Side-chain chemistry of a minibinder against a Paenibacillus DUF4145 protein

This site on a DUF4145 domain-containing protein from Paenibacillus posed a mixed chemical problem. Its helices and loops set hydrophobic side chains among acidic, basic and hydroxyl groups, so a binder had to cover nonpolar surface while accommodating the polar groups beside it. Every structure and binding effect described here was computed rather than measured.

Target sequence: MTNRDKLKTFLLNNVEIMEHDGGAGTSIKYPSFELTSRDFLEFAEIELSKLDNAGLINCVSHIKRAMDCQLDSFLYAYNLYKPFKDRKLGIDKKLDFLNEAGVFSSRSLSRLNIIRNKMEHEYEVPKIQDIEIYFDLVSAFVSILERHILILDVYGSSNYRWNNTHNGRISRFSIYYNLAVPRIEIEWETQEDGEVEISAEITDINEFSYFLRVFFLLSQFYVHSSKRYIITQLQK

Starting sequence of the 71-residue helical minibinder: MTPVEKAILAGMLREDQQDRIEENPEEVLENLSDAIKEFKKQYKKTDNKLRKRALKSYIDMLEVVRDYYKN

Co-folded model of the target and the binder:
Amino acid sequence: MTNRDKLKTFLLNNVEIMEHDGGAGTSIKYPSFELTSRDFLEFAEIELSKLDNAGLINCVSHIKRAMDCQLDSFLYAYNLYKPFKDRKLGIDKKLDFLNEAGVFSSRSLSRLNIIRNKMEHEYEVPKIQDIEIYFDLVSAFVSILERHILILDVYGSSNYRWNNTHNGRISRFSIYYNLAVPRIEIEWETQEDGEVEISAEITDINEFSYFLRVFFLLSQFYVHSSKRYIITQLQK
Amino acid sequence: MTPVEKAILAGMLREDQQDRIEENPEEVLENLSDAIKEFKKQYKKTDNKLRKRALKSYIDMLEVVRDYYKN
């Protein structure tokens, strides 16, 4: 039984009765890139306003660089930049990873990929309407990634507790993103299971992406997420 | 934040919060307001350009969601 299966089974059995019991932020190191994703989006707007073929082509290039820059900024904040670079994982693998972690819906990712394909036709200038769709989708993806960077900064650990329904004993669950490794560390204690510790590291990207999905769901559970939504996302 | 970007983010947050809003809208609105207030304080304190941008983006998102559910 994998750590993913242990985590999934535990949460599906307990999330309905789990109650948030605190957490702490993590002091992350933001990248010191000279240019940001927002700078490239600004450059894209400037180039689009020229309304000539060179401007349209340059605009598309800046939008693409905005997405690349933001993806790398996210990976840097999570101490994943070097692992992804060393394994030569490009933009498609970065997007797939984030989709598996629940950062983007499959529907949103599909829409992004459709418009990206329209931008890649050789010796053609994309239609202005399509460039505007590309800009807006990338802008939204940039905002989503900025939010998920802040999640680590503010919700780097989350703790839960609840009473056992039969004897009133306290049960607990904790999840923590350990930036040094990086490793996502989970522990719980219940009467049924005793003390359990599981973790995931990026060397197993499938396990790590699921632990990261749980990390986001449980931090968002405190402020944003319904239990029904969380259960649905845990089963994916 | 563009209107299209706001609409996408608001749609995502509505899906996440719908059950909680239906059960206890006052609690959800209070939690959103408290989060907005706290993140605005952090925004003013930080000198890191990227952290400021992330805080601004998150605050804007939370305000869109809060304003949507106030109506």

Each variant was made from the running best, initially the starting design, and compared with it. Mutations always refer to the binder.

1. With T2K engineered into the binder, the target was predicted to find it an essentially unchanged partner. Thr2, in the loop before helix 1, had only grazed target Asp136. Lysine formed a salt bridge with target Glu45 and lay against Phe135, but these contacts brought no net benefit, and threonine stayed.

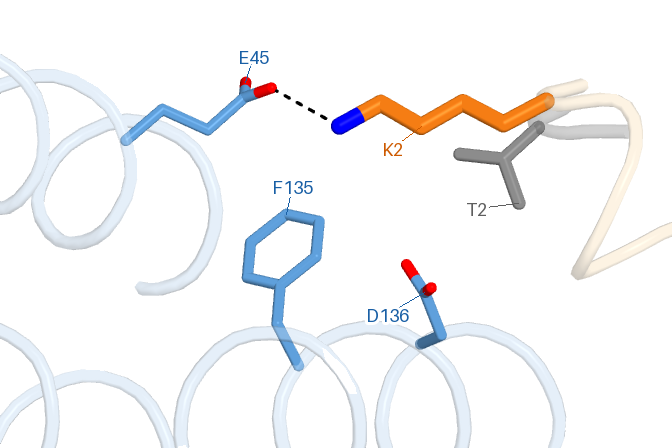
T2K near target Glu45, Phe135 and Asp136, with the old side chain gray, the new one orange and target residues blue. Each close-up shows one of several predicted models, with close polar atoms joined by dashes; the text counts only contacts that most of the models share.

2. As a variant of the running best, D19W was modelled as an about equally effective binder. Asp19 in helix 1 had contacted target Ser226 and formed a salt bridge with Arg228, whereas tryptophan only brushed these and Tyr229. Binder Glu5 also lost its hydrogen bond to target Ser143. The salt bridge appeared dispensable, though Asp19 was kept.

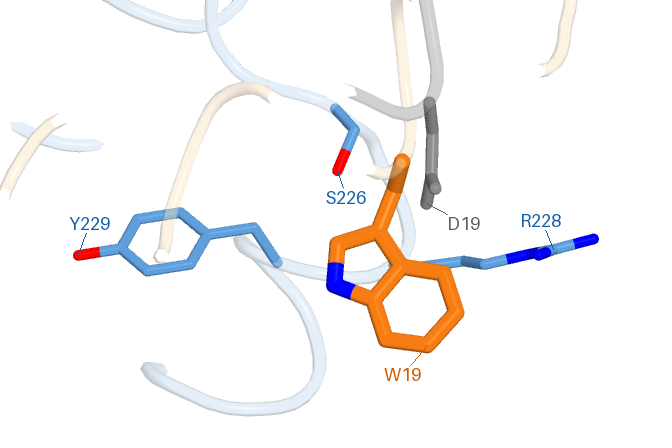
D19W beside target Ser226, Arg228 and Tyr229.

3. With N48W in place, the target was predicted to be engaged worse than by the running best. The binder's loop residue Asn48 had made marginal contact with target Tyr30. The tryptophan could not be placed reliably, so the contacts did not explain the loss, and it was dropped.

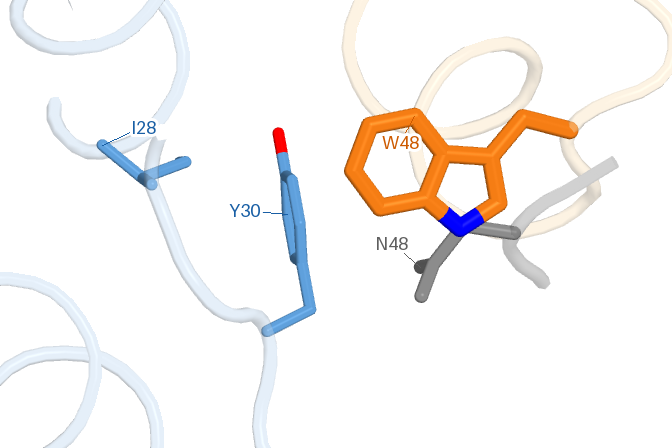
N48W with target Ile28 and Tyr30.

4. For the Q42I variant, computed binding was about the same. Gln42 in helix 2 had skimmed target Val154, and isoleucine found no lasting contact. Binder Leu9 gained contact with target Ala140, while binder Asp19 lost its contact with Ser226. The starting design remained the running best.

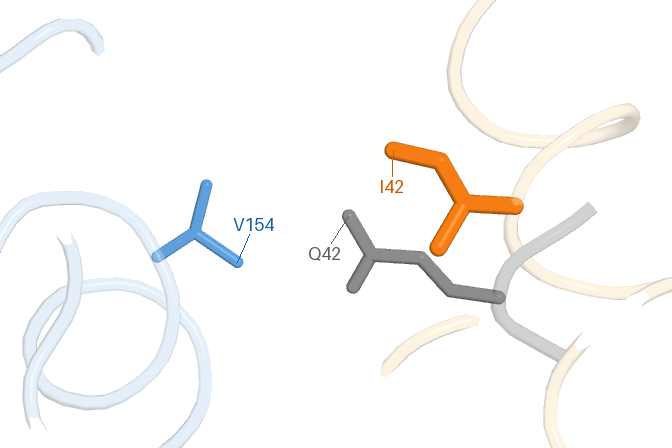
Q42I and target Val154.

5. The predicted affinity conferred by D16A exceeded that of the running best. This helix 1 position kept its backbone hydrogen bond with target Ser226 and its contact with Tyr229, and alanine also rested against Ser225. Binder Arg20 gained a hydrogen bond to the target's Val223 backbone and binder Leu9 reached Ser143, although binder Gln17 lost its bond to the His224 backbone. A methyl group probably cost less to bury against this loop than a carboxylate. D16A was carried forward.

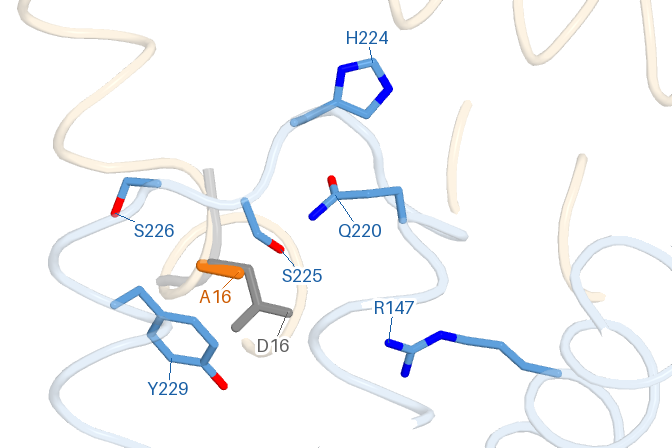
D16A among target His224, Ser225, Ser226 and Tyr229.

6. When T2N was introduced into the running best, predicted binding improved. Where threonine had hardly reached target Asp136, asparagine lay against it and formed a hydrogen bond, plausibly because its amide placed a donor farther from the backbone. Binder Glu5 and Leu9 also gained contacts with target Ser143 and Ala140, respectively. T2N was kept.

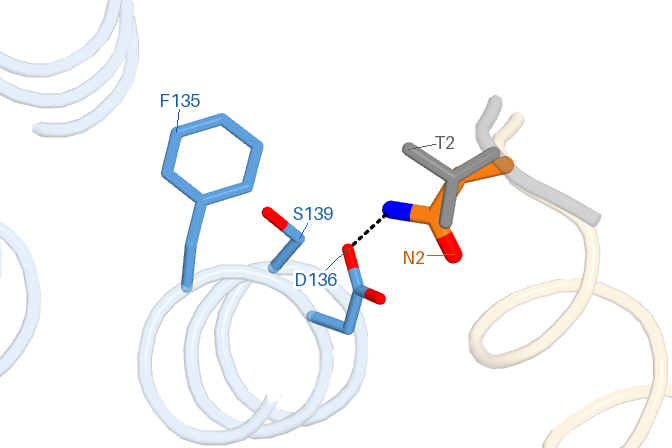
T2N near target Phe135, Asp136 and Ser139.

7. Y58E was expected to make the binder a tighter partner. Tyr58 in helix 3 had leaned on target Arg147 and Leu150. Glutamate preserved both contacts and added a salt bridge to Arg147, while binder Arg20 gained contact with target His224. Its methylenes apparently supplied enough packing, with a complementary charge that tyrosine lacked. Y58E joined the running best.

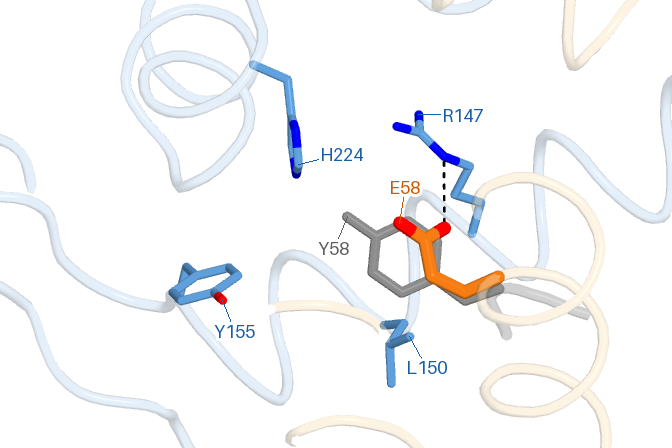
Y58E with target Arg147, Leu150, Tyr155 and His224.

8. The N2Y variant was modelled as a weaker binder. Tyrosine gave up the hydrogen bond to target Asp136 for one to Glu45, and contacted Phe135. Binder Glu5 and Leu9 lost contact with target Ala140, and binder Ser57 lost its hydrogen bond to Glu146. Together with T2K, this suggested that Asp136 was a more useful partner than Glu45. Asn2 stayed.

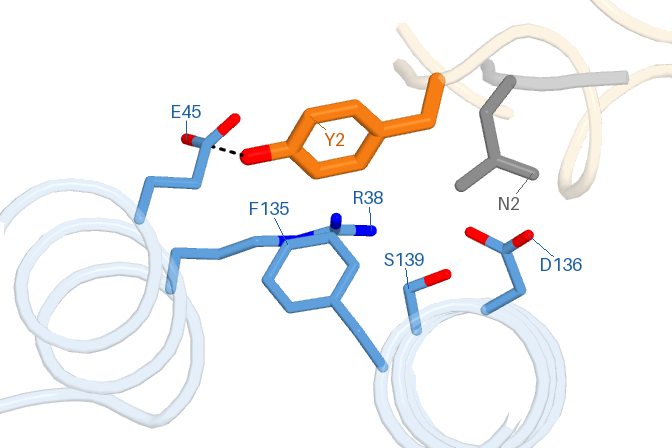
N2Y beside target Glu45, Phe135 and Asp136.

9. With V4H in place, predicted engagement of the target was far worse. Val4 in helix 1 had sat against target Asp136. Histidine kept that contact and hydrogen-bonded to both Asp136 and Arg111, while binder Leu50 lost contact with target Thr36. The contacts did not readily explain so large a drop, though burying a bigger polar ring may have cost more than the bonds returned. Valine was retained.

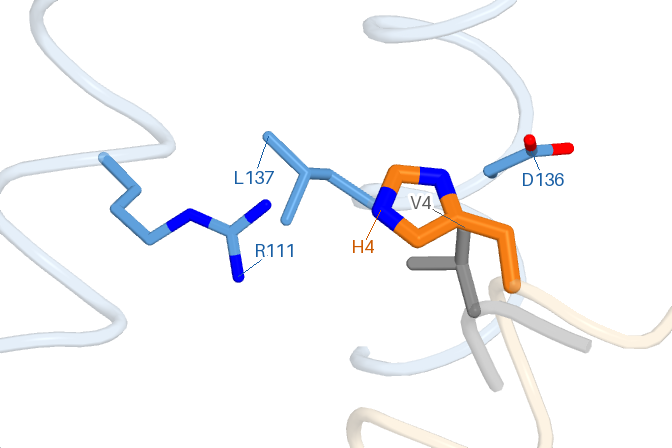
V4H among target Arg111, Asp136 and Leu137.

10. For the Q17L variant, the interface was computed to bind far worse. Gln17 in helix 1 had both touched and hydrogen-bonded to target His224. Leucine kept only the packing, and binder Leu9 lost contact with target Ala140. The missing hydrogen bond was a plausible cause in this background, and the mutation was set aside.

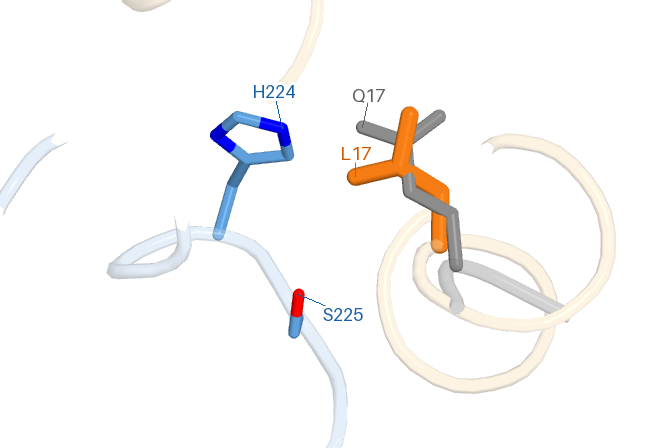
Q17L beside target His224 and Ser225.

11. The modelled affinity conferred by E15L trailed that of the running best. Both side chains at this helix 1 position lay against target Tyr229, so the contacts left the decline unexplained. An aromatic neighbour was not enough to make a hydrophobic residue preferable, and Glu15 stayed.

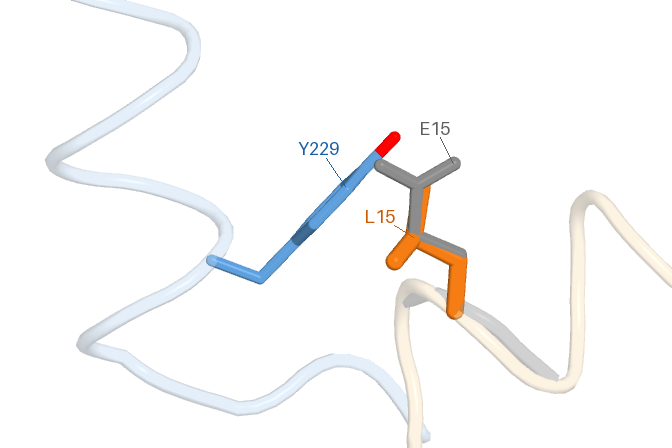
E15L and target Tyr229.

12. When S57V was introduced, computed binding improved. Ser57 in helix 3 had hydrogen-bonded to target Glu146, whereas valine nestled against Ser143 and Arg147. Compact nonpolar packing seemed to be worth more here than a hydroxyl bond for which water could compete. S57V was carried forward.

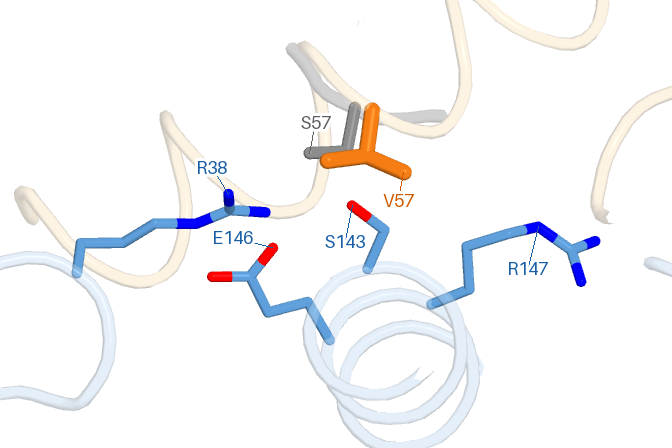
S57V with target Ser143, Glu146 and Arg147.

13. With V57Y engineered in, the target was predicted to find the binder a far looser partner. Tyrosine abandoned target Ser143 and Arg147 for Glu146 and Arg38, hydrogen-bonding to the latter. Binder Leu32, Phe39 and Ala54 lost their respective contacts with target His224, Tyr155 and Glu146, although binder Glu5 and Asn31 gained others. The ring was probably too bulky and shifted how the helices sat. Val57 stayed.

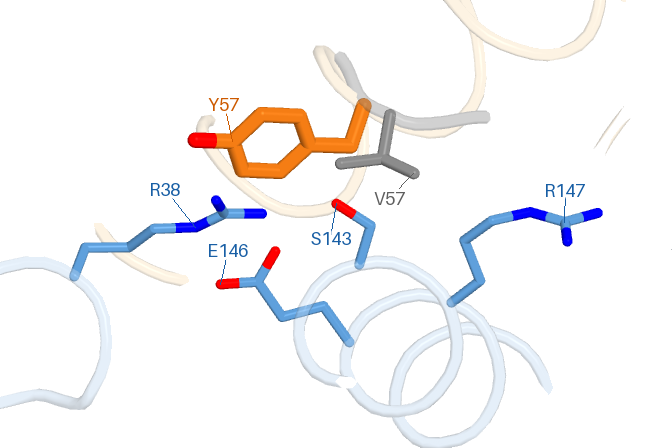
V57Y among target Arg38, Ser143, Glu146 and Arg147.

14. As a variant of the running best, E5Q was a far weaker binder in the prediction. Glu5 in helix 1 had covered target Ser139 and Ala140 and hydrogen-bonded to Ser143. Glutamine still touched Ser139 but bonded to Asp136 instead, and binder Leu32 lost contact with target His224. Since the two side chains are nearly the same size, charge or hydrogen-bonding character was the likely cause. Glu5 was retained.

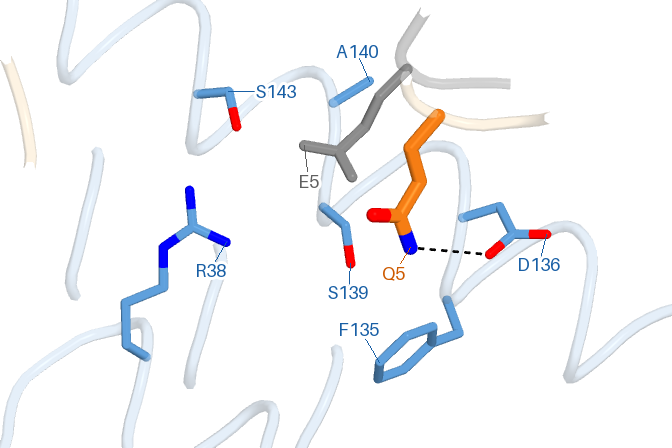
E5Q near target Asp136, Ser139, Ala140 and Ser143.

15. With I8E in place, the target was predicted to be engaged about as well as before. Glutamate kept this helix 1 position's contact with target Ala140, adding a hydrogen bond to Ser108 and a salt bridge with Arg111. Binder Val4 gained contact with target Leu137, but binder Asn2 now touched Asp136 without a hydrogen bond, and binder Met12 and Leu32 parted from Ile144 and His224. Gains and losses may have cancelled, and Ile8 stayed.

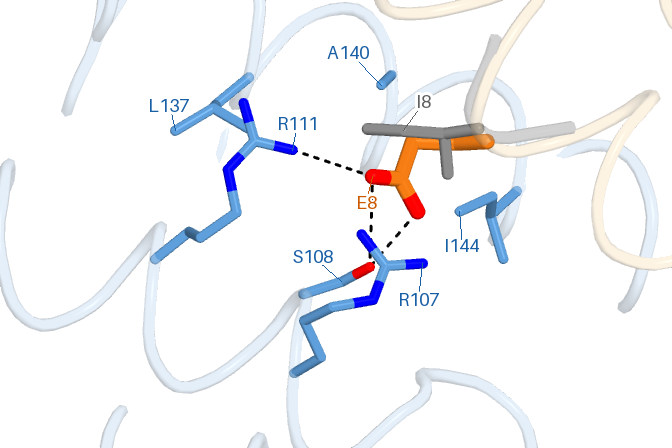
I8E with target Ser108, Arg111 and Ala140.

16. For the Q42L variant, the modelled interface bound about the same. Leucine, like glutamine, only grazed target Val154. Binder Arg20 lost its hydrogen bond to the target's Ser225 backbone, and binder Leu32 its contact with His224. As with Q42I, the position seemed too peripheral for added hydrophobicity to help, so glutamine remained.

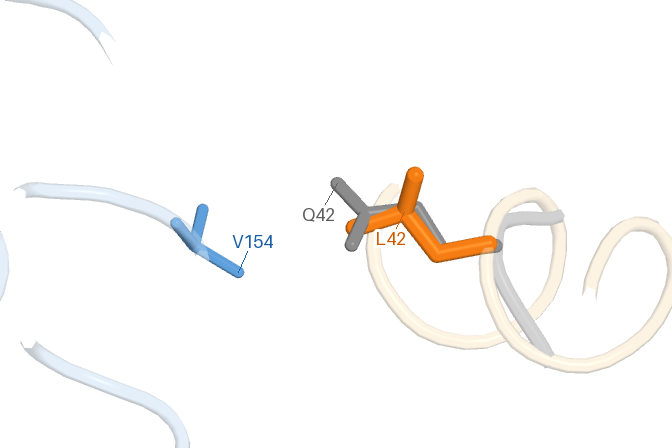
Q42L beside target Val154.

17. The predicted affinity conferred by Q17L, now on the background containing Val57, roughly equalled that of the running best. Leucine exchanged contact with target His224 for Val223. Binder Glu5 gained a salt bridge with target Arg38, while binder Arg20 and Leu32 lost their holds on Ser225 and His224. Unlike in variant 10, Gln17 had no hydrogen bond to lose, which may explain the different outcome. The mutation was not adopted.

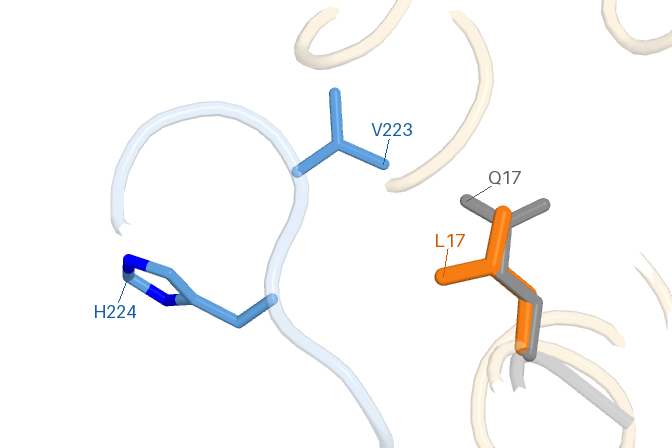
Q17L near target Val223 and His224.

The best design overall was variant 12, carrying T2N/D16A/S57V/Y58E. It was predicted to bind far better than the start, and its interface was modelled with confidence.

Final sequence: MNPVEKAILAGMLREAQQDRIEENPEEVLENLSDAIKEFKKQYKKTDNKLRKRALKVEIDMLEVVRDYYKN

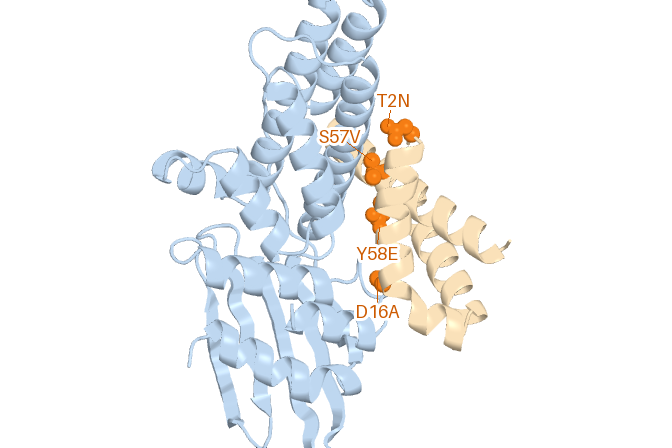
The final complex, with the target pale blue, the binder pale orange and the side chains that differ from the start as orange spheres.

At the binder's N-terminal end, the predictions favored Asn2 as a hydrogen-bond donor to target Asp136, a compact Val4, and a carboxylate at position 5 beside target Ser143. Binder Ile8, Leu9 and Met12 covered the target's Ala140 and Ile144 patch, although position 8 also tolerated glutamate. Against the target stretch from Val223 to Tyr229, they favored a small, uncharged Ala16, and glutamate over leucine at position 15. Glutamine was the safer choice at position 17, though its value depended on the background.

On helix 3, the predictions favored a small hydrophobic residue at position 57 and an acid at position 58, both meeting target Arg147. They argued against bulky rings at binder positions 2, 4, 48 and 57, and against replacing the Glu5 carboxylate with an amide, while the changes tried at positions 19 and 42 made little difference. New hydrogen bonds or salt bridges alone did not ensure better predicted binding: the favored side chains were modest in size and left the surrounding packing in place.